Fitting a helical minibinder to a DUF1071 protein

A site built from strands, loops and a neighbouring helix poses a mixed chemical problem. Here, on a DUF1071 domain-containing protein from the Bacteroidota/Chlorobiota group, a binder had to cover nonpolar side chains while accommodating the hydroxyls, charges and backbone groups around them, all of which give up water when buried. Every structure and binding effect described here was predicted by computation, and none was measured.

The target sequence: MEATHHTLAEIETGPRPLADILKDLARPIPARHLREKKQGSAVLTFCPWYRTQKILDHYTRGHWESRVTGITTSDERVFVTVRVTIHAAEGSFSREATGTERLSVNAYGDPSSNAESMAFRRACAKFGLGLHLYEKED

The starting binder, 69 residues long: SEEEDRRELQRLFRQIQQLIRELRRMKKQGASPEAIKKVRRQLHRLIRQFKRVNQRSQRRQARRRRRQQ

Co-folded model of the target and the binder:
């Protein structure tokens, strides 16, 4: 069970200093991880949740976790709150964010899963991941 | 325990997801307002339960941090 943290390269697999993690997360996301979608008249570039997860795994050496910490609905929308925790050398640091999706019959996929994925990406963005994607829209 | 709370929150989240999926199907299929209200009441009960368990988990964590000083 503890072996899931790869004792063979413990020095190279241990928690990293927070500043180093944050510096790496702030790097522009390589284009191969990005997707585009329409939102109204604009085209949005984003990193899908599963690729965001891989980036987080890489720069934290797997020392992170997430959990759903909130869910509620209105008549038209679902809201999901996710907390992402990074376990750095100095200790654990958390950021929370809320995602939302319409409940209407026209929504793609599963609304609660879509809201969860948005919350996850937004929480990761509070650690700096993918922020460059938002800078063009002052 | 904290681990028990975590597992219960995951279970409740999955149940809530299932009810949201059911509501979408019912609305797409034109289910009666009465049938929809019944499922929404169940959904609200589960959401309240999720909030209670999450609040309990957060209070437990806060107490543990205070004792570790």
């Amino acid at each position: 069970m503890e072996a899931t943290h790869h004792t063979l390269a413990e020095i190279e697999t241990g928690p990293r200093p927070l500043a180093d993690i944050l510096k790496d997360l702030a790097r522009p996301i390589p284009a191969r991880h990005l997707r585009e979608k329409k939102q109204g008249s604009a085209v949005l570039t984003f990193c899908p949740w599963y690729r965001t997860q891989k980036i987080l795994d890489h720069y934290t050496r797997g020392h992170w976790e997430s959990r759903v910490t909130g869910i509620t609905t209105s008549d038209e929308r679902v809201f999901v709150t996710v907390r992402v925790t990074i376990h750095a050398a100095e200790g654990s640091f958390s950021r929370e964010a809320t995602g939302t999706e319409r409940l209407s019959v026209n929504a793609y996929g599963d609304p609660s899963s879509n809201a969860e994925s948005m919350a996850f990406r937004r929480a990761c963005a509070k650690f700096g991941l993918g922020l460059h994607l938002y800078e063009k829209e002052d | 325990s904290e681990e028990e709370d975590r597992r219960e929150l995951q279970r409740l989240f999955r149940q809530i997801q299932q009810l949201i999926r059911e509501l979408r199907r019912m609305k797409k299929q034109g289910a009666s307002p009465e049938a929809i209200k019944k499922v929404r009441r169940q959904l609200h009960r589960l959401i309240r339960q999720f909030k209670r368990v999450n609040q309990r988990s957060q209070r437990r964590q806060a107490r543990r941090r205070r004792r570790q000083q």

The binder presented two helices. The first lay against target Val68, Ile71, Val78 and Val80 and reached the loop and helix spanning Val105 to Glu116. The second followed the target strand from Val68 to Thr72, out to Asp75. Each round was built on, and compared with, the best design so far, called the working design.

The first round changed binder arginine 24, in the first helix, to tyrosine, and predicted affinity decreased. The arginine had hydrogen-bonded to the backbone of target Ala107 and Gly109 and packed on Pro111, whereas the tyrosine only rested against Ser104. A ring was probably a poor exchange for a side chain that could bond to the loop backbone. The starting design was retained.

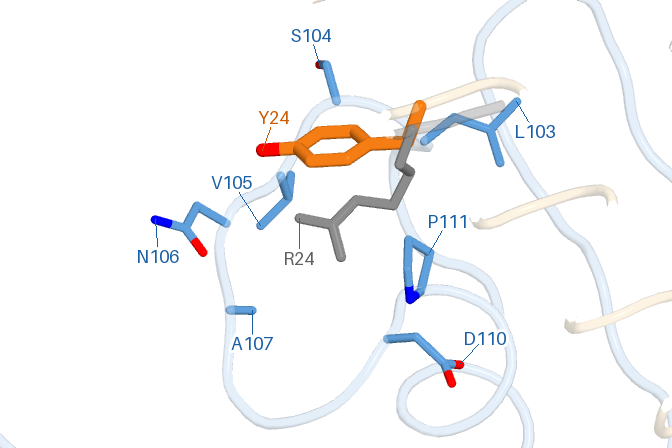
Arginine 24 to tyrosine near target Ser104, Ala107 and Pro111, with the old side chain in gray, the new one in orange and target residues in blue. In every panel, a dashed line is a polar contact in that particular model; some don't hold up in repeat predictions, and the text doesn't count them.

Changing binder phenylalanine 50, in the second helix, to tyrosine gave a much poorer predicted binder. The phenylalanine had lain across target Val68, Thr69, Gly70 and Ile71, where glycine leaves room for a ring to approach the strand. The variant could not be placed reliably. Its added hydroxyl may have been crowded or left without a partner, and Phe50 stayed.

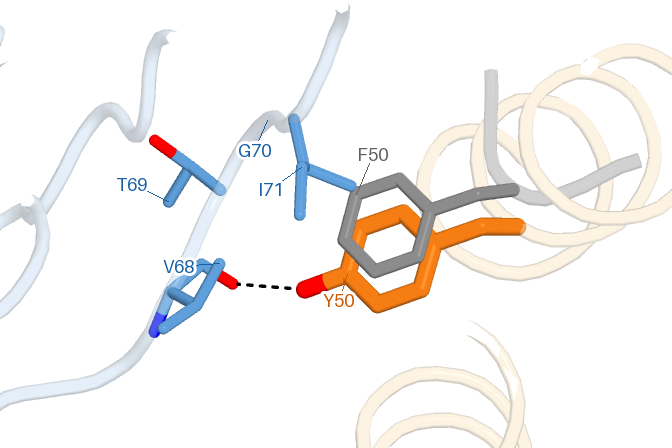
Phenylalanine 50 to tyrosine, with target Val68, Thr69, Gly70 and Ile71.

Next, binder phenylalanine 13 to glutamine was combined with arginine 24 to tyrosine, and the pair was expected to reduce affinity. Phe13, in the first helix, had packed on target Val68, Ile71, Val80 and Glu116. Glutamine kept Val68 and hydrogen-bonded to Glu116 but let go of the others. Tyr24 again traded backbone bonds for packing, now on Leu103 and Ser104, and binder Ile47 lost target Thr72. Since Tyr24 was unfavorable alone, the glutamine could not be blamed with any confidence. Neither was kept.

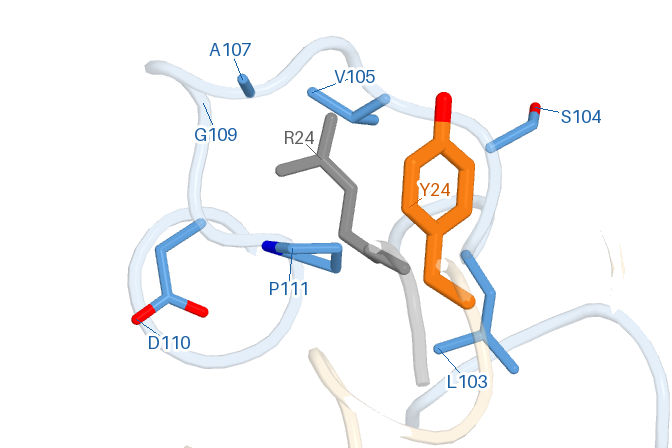
Arginine 24 to tyrosine, with target Leu103, Ser104, Ala107, Gly109 and Pro111.

With binder isoleucine 16 to arginine and arginine 24 to phenylalanine, predicted affinity fell steeply, and no dependable complex emerged. The first substitution put a charge where isoleucine had packed on target Ile71, and the second removed the group that bonded to the loop backbone. Either could have done the damage, and both were discarded.

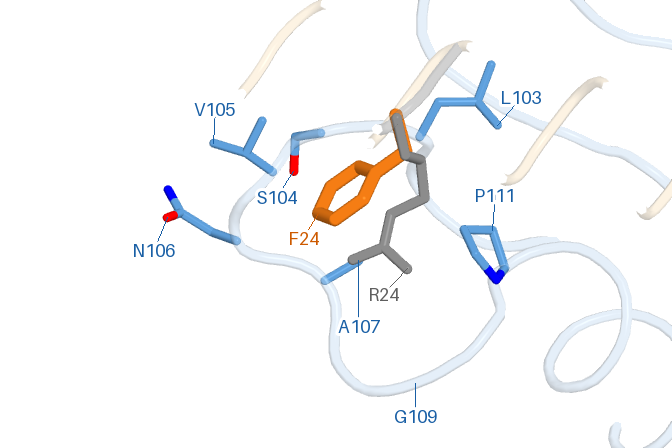
Arginine 24 to phenylalanine, laid onto the earlier pose, near target Ala107, Gly109 and Pro111.

The pairing of binder arginine 21 to histidine with phenylalanine 50 to arginine was predicted to be very harmful. Arg21, in the first helix, had packed against target Asp110 and formed a salt bridge that the shorter, mostly neutral histidine would struggle to reproduce. Meanwhile, a flexible cation replaced the ring on the strand. The binding mode became uncertain, the two effects could not be separated, and the pair was dropped.

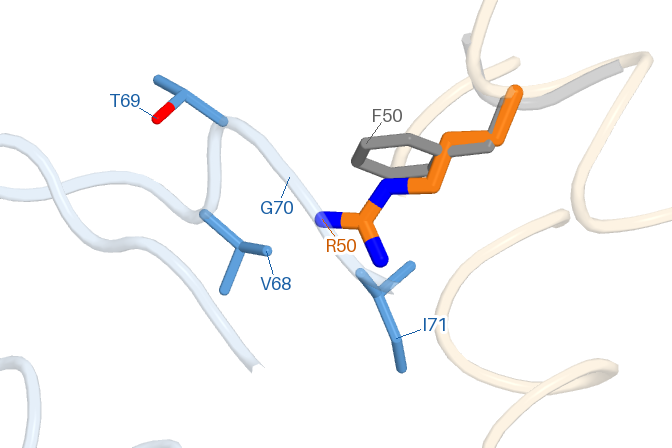
Phenylalanine 50 to arginine, laid onto the earlier pose, over target Val68 through Ile71.

Binder phenylalanine 13 to methionine, on its own, was expected to make a far weaker binder. The ring's contacts with target Val68, Ile71, Val80 and Glu116 gave way to an unresolved pose, so the substitution was set aside. Hydrophobicity alone seemed insufficient here: methionine has neither the flat face of phenylalanine nor the amide with which glutamine had engaged Glu116.

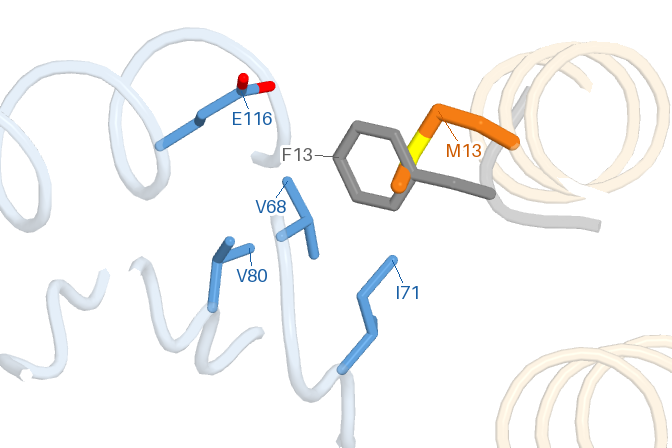
Phenylalanine 13 to methionine, with target Val68, Ile71, Val80 and Glu116.

When binder phenylalanine 50 was changed to valine, predicted affinity decreased sharply. No trustworthy placement was found, and a short, branched side chain probably could not span target Val68 through Ile71 as the ring had. The starting design remained in place.

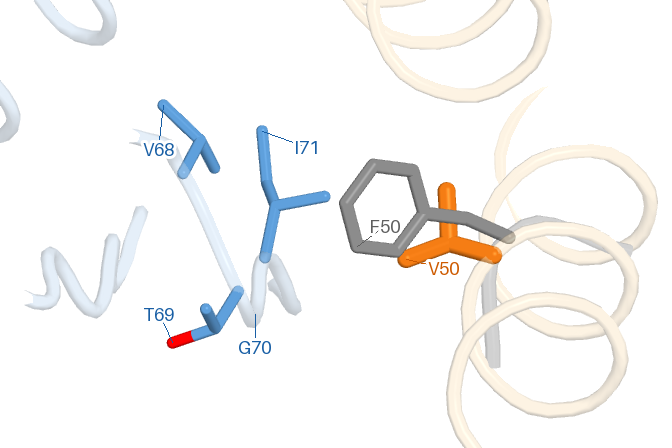
Phenylalanine 50 to valine, laid onto the earlier pose, beside target Val68 through Ile71.

Binder phenylalanine 13 to tyrosine, together with arginine 24 to asparagine, produced a better predicted binder. Tyr13 gave up target Val80 but kept the packing on Val68, Ile71 and Glu116, and added a hydrogen bond to Glu116. A ring with a hydroxyl plausibly suits a hydrophobic patch bordered by a carboxylate. Asn24 relinquished the arginine's contacts with Ala107, Gly109 and Pro111 and bonded to the backbone of Leu103 instead. Neither substitution could be credited separately, and both entered the working design.

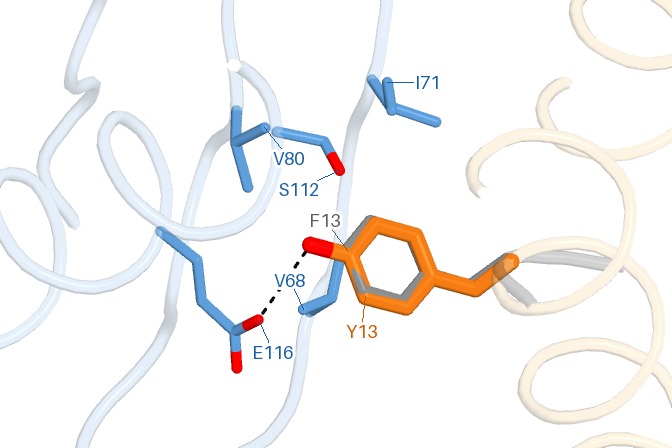
Phenylalanine 13 to tyrosine, with target Val68, Ile71, Val80 and Glu116.

Binder arginine 6 to glutamine, early in the first helix, was predicted to be harmless. The arginine had sat near the like charge of target Arg67. Glutamine packed against that residue and hydrogen-bonded to it, while binder Glu2 gained a salt bridge to it. These attractive-looking contacts did not explain the lack of improvement, and the substitution was not adopted.

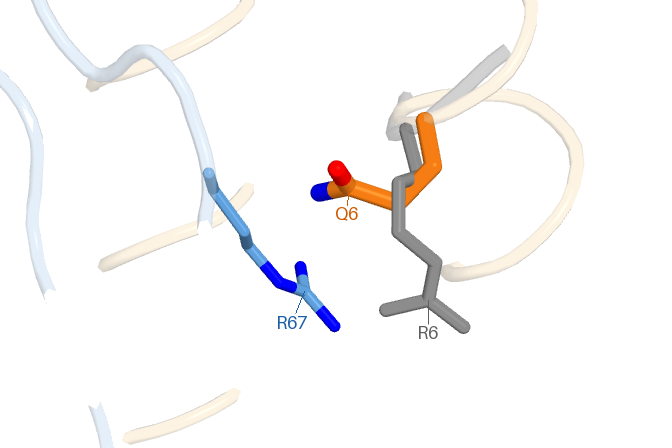
Arginine 6 to glutamine beside target Arg67.

Replacing binder glutamine 17, in the first helix, with methionine was expected to reduce affinity greatly. The glutamine had hydrogen-bonded to target Ser112, while methionine only grazed Asp110, Ser112 and Ser113. The side chains are similar in length, so the loss probably reflected the missing amide on this polar surface. Gln17 stayed.

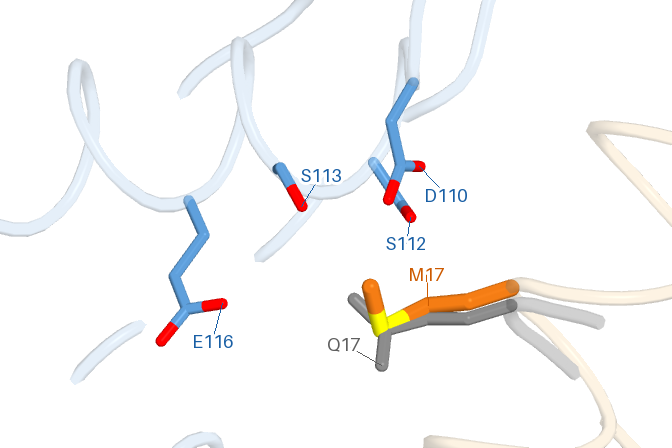
Glutamine 17 to methionine, with target Asp110, Ser112, Ser113 and Glu116.

Binder phenylalanine 50 to leucine yielded a much poorer predicted binder and was not carried forward. The packing along target Val68 through Ile71 was replaced by an ill-defined pose. Leucine is larger than valine and thoroughly hydrophobic, which suggested that the flat shape of the ring mattered as well.

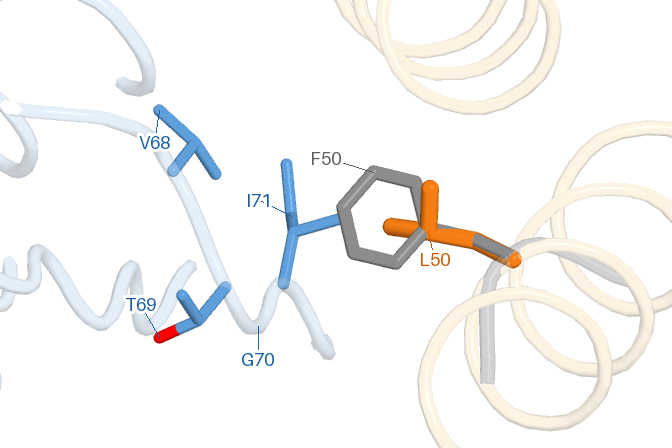
Phenylalanine 50 to leucine, laid onto the earlier pose, against target Val68 through Ile71.

Changing binder arginine 40, in the second helix, to glutamate left predicted affinity about the same. The arginine had formed a salt bridge with target Asp75 at the start but only brushed it in the working design, and glutamate made no lasting contact. Tolerance of a charge reversal suggested that this pairing contributed little. Arg40 was retained.

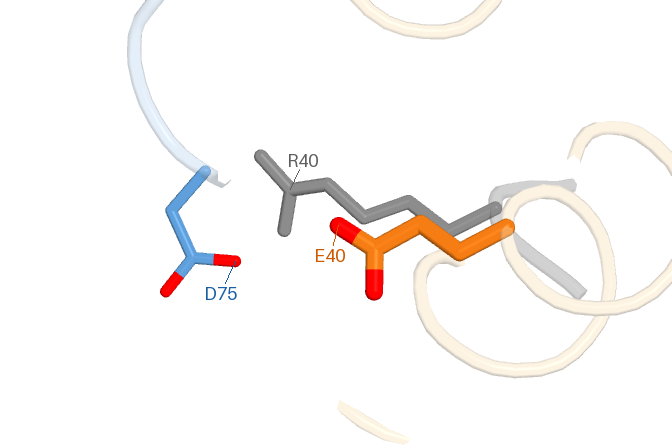
Arginine 40 to glutamate near target Asp75.

Binder arginine 6 to aspartate and tyrosine 13 to asparagine were together predicted to be severely harmful, leaving no credible pose. Aspartate might have complemented target Arg67, but asparagine removed the ring that covered Val68 and Ile71 and may have been too short to reach Glu116. Position 13 was the likelier cause, although the round did not isolate it. Both were rejected.

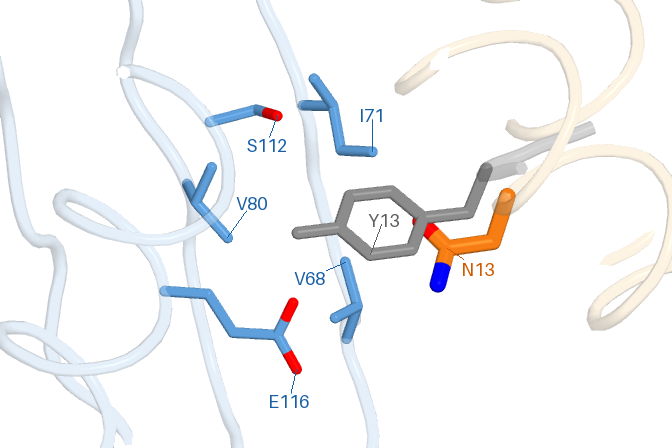
Tyrosine 13 to asparagine, with target Val68, Ile71, Val80 and Glu116.

Binder asparagine 54 to threonine, in the second helix, was predicted to be neutral. The asparagine's hydrogen bond to the backbone of target Thr69 dwindled to a glancing contact with that residue. Water may have compensated for the lost bond, and the working design was unchanged.

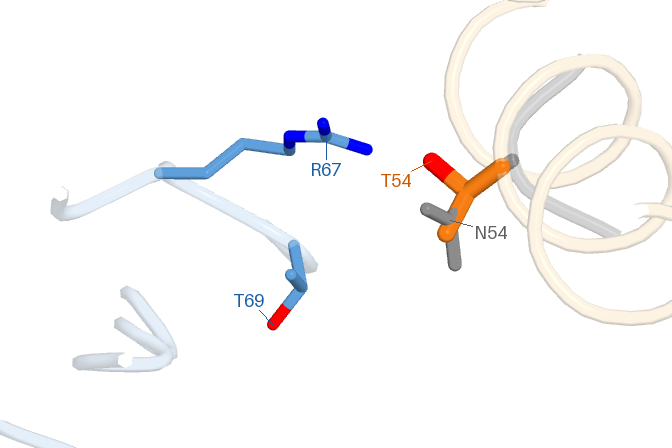
Asparagine 54 to threonine, with target Arg67 and Thr69.

With binder histidine 44 to arginine, also in the second helix, predicted affinity hardly moved. Histidine had only skimmed target Thr73, and arginine found no consistent partner, although binder Asn24 picked up a hydrogen bond to the backbone of target Ser104. Position 44 appeared peripheral, and histidine stayed.

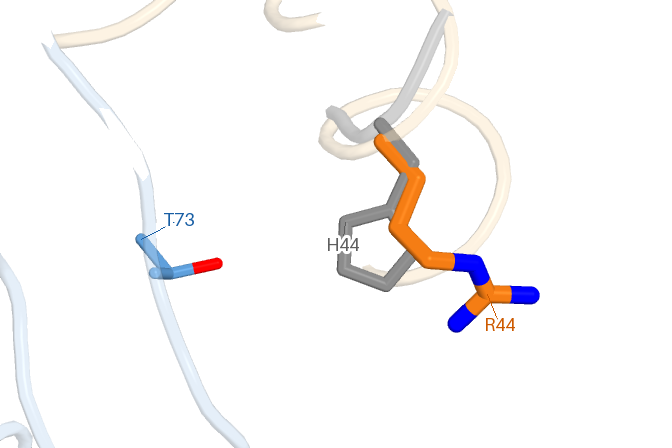
Histidine 44 to arginine near target Thr73.

Binder glutamine 58 to glutamate, farther along the second helix, was expected to enhance affinity. Glutamine had made no persistent contact, whereas glutamate formed a salt bridge with target Arg83. It also approached the like charge of target Glu96, but the attraction apparently outweighed that repulsion. Glu58 joined the working design.

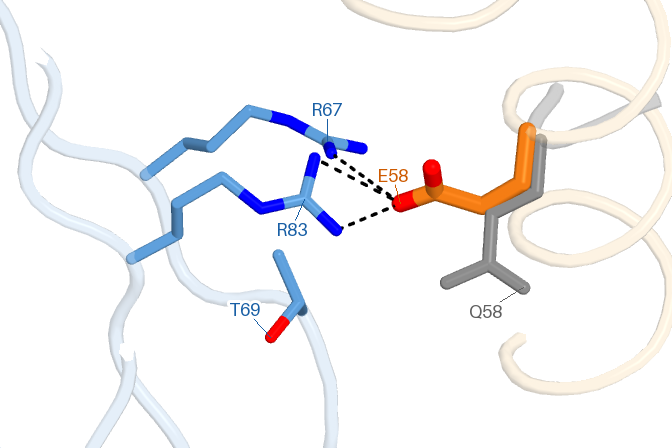
Glutamine 58 to glutamate, with target Arg67, Thr69 and Arg83.

When binder lysine 28, late in the first helix, was changed to methionine, predicted affinity increased. Lysine had made only marginal contact with target Val105, while methionine packed on Ser104 and Asn106. Binder Ile20 also gained packing on target Val78 and Ser112, and binder Asn24 bonded to the backbone of Val105. An uncharged, flexible side chain may have let this end of the helix settle against the loop. Met28 was carried forward.

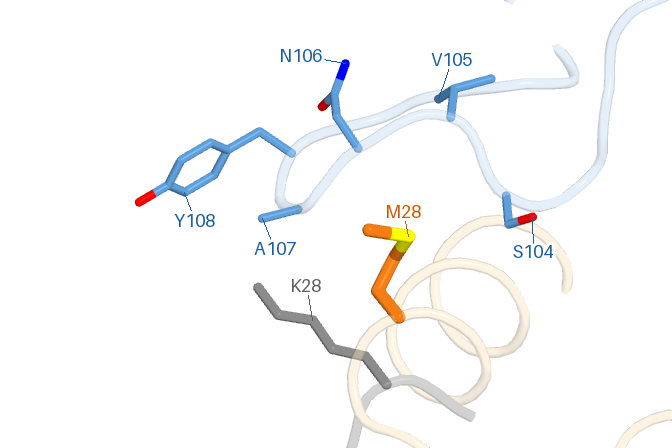
Lysine 28 to methionine, with target Ser104, Val105 and Asn106.

Binder phenylalanine 50 to tryptophan was predicted to be harmless. The indole covered the same target residues, Val68 through Ile71, although binder Ile16 lost its packing on Ile71 and binder Gln17 lost its bonds to Ser112 and Ser113. A broad aromatic face therefore seemed to suit the strand, with tyrosine's projecting hydroxyl a possible reason for that exception. With no gain, Phe50 remained.

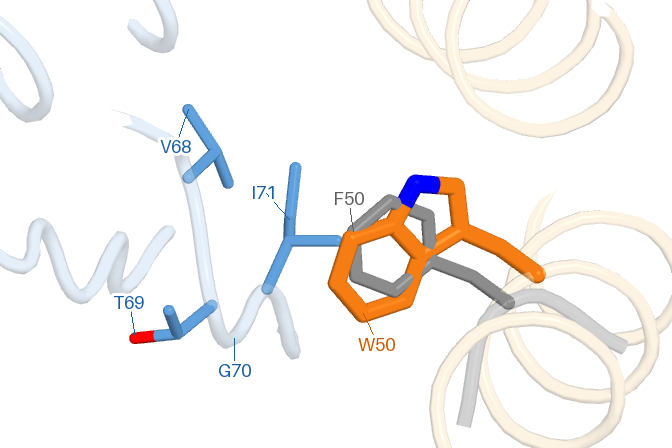
Phenylalanine 50 to tryptophan over target Val68, Thr69, Gly70 and Ile71.

The best design overall carried phenylalanine 13 to tyrosine, arginine 24 to asparagine, lysine 28 to methionine and glutamine 58 to glutamate. It was expected to be a far stronger binder than the start, and its interface was modelled with confidence.

The final sequence: SEEEDRRELQRLYRQIQQLIRELNRMKMQGASPEAIKKVRRQLHRLIRQFKRVNQRSERRQARRRRRQQ

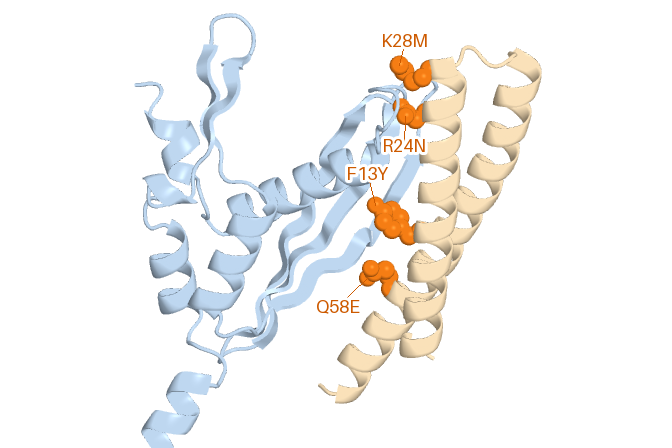
The final complex, with the target in pale blue, the binder in pale orange and the side chains that differ from the start as orange spheres.

For this target, the predictions favored two aromatic anchors on the binder. Position 50 called for phenylalanine or tryptophan across target Val68 through Ile71, and position 13 for a ring on Val68 and Ile71, with tyrosine also bonding to Glu116. Binder Ile16, Ile20 and Ile47 supplied surrounding packing, though none was tested alone.

Around that core, the predictions favored an amide at binder position 17 for target Ser112 and Ser113, methionine at 28 against Ser104 and Asn106, and a carboxylate at 58, which finally paired with both Arg67 and Arg83. Position 24 appeared to suit a side chain that bonds to the loop backbone, as Asn24 finally did at Val105, Asn106 and Gly109. Binder Arg21 kept its salt bridge to target Asp110, and binder Lys27 paired with target Glu76, but their individual worth was not established. Binder positions 6, 40, 44 and 54 each tolerated a substitution without benefit. The predictions argued against valine, leucine or tyrosine at 50, methionine at 13 or 17, and tyrosine at 24.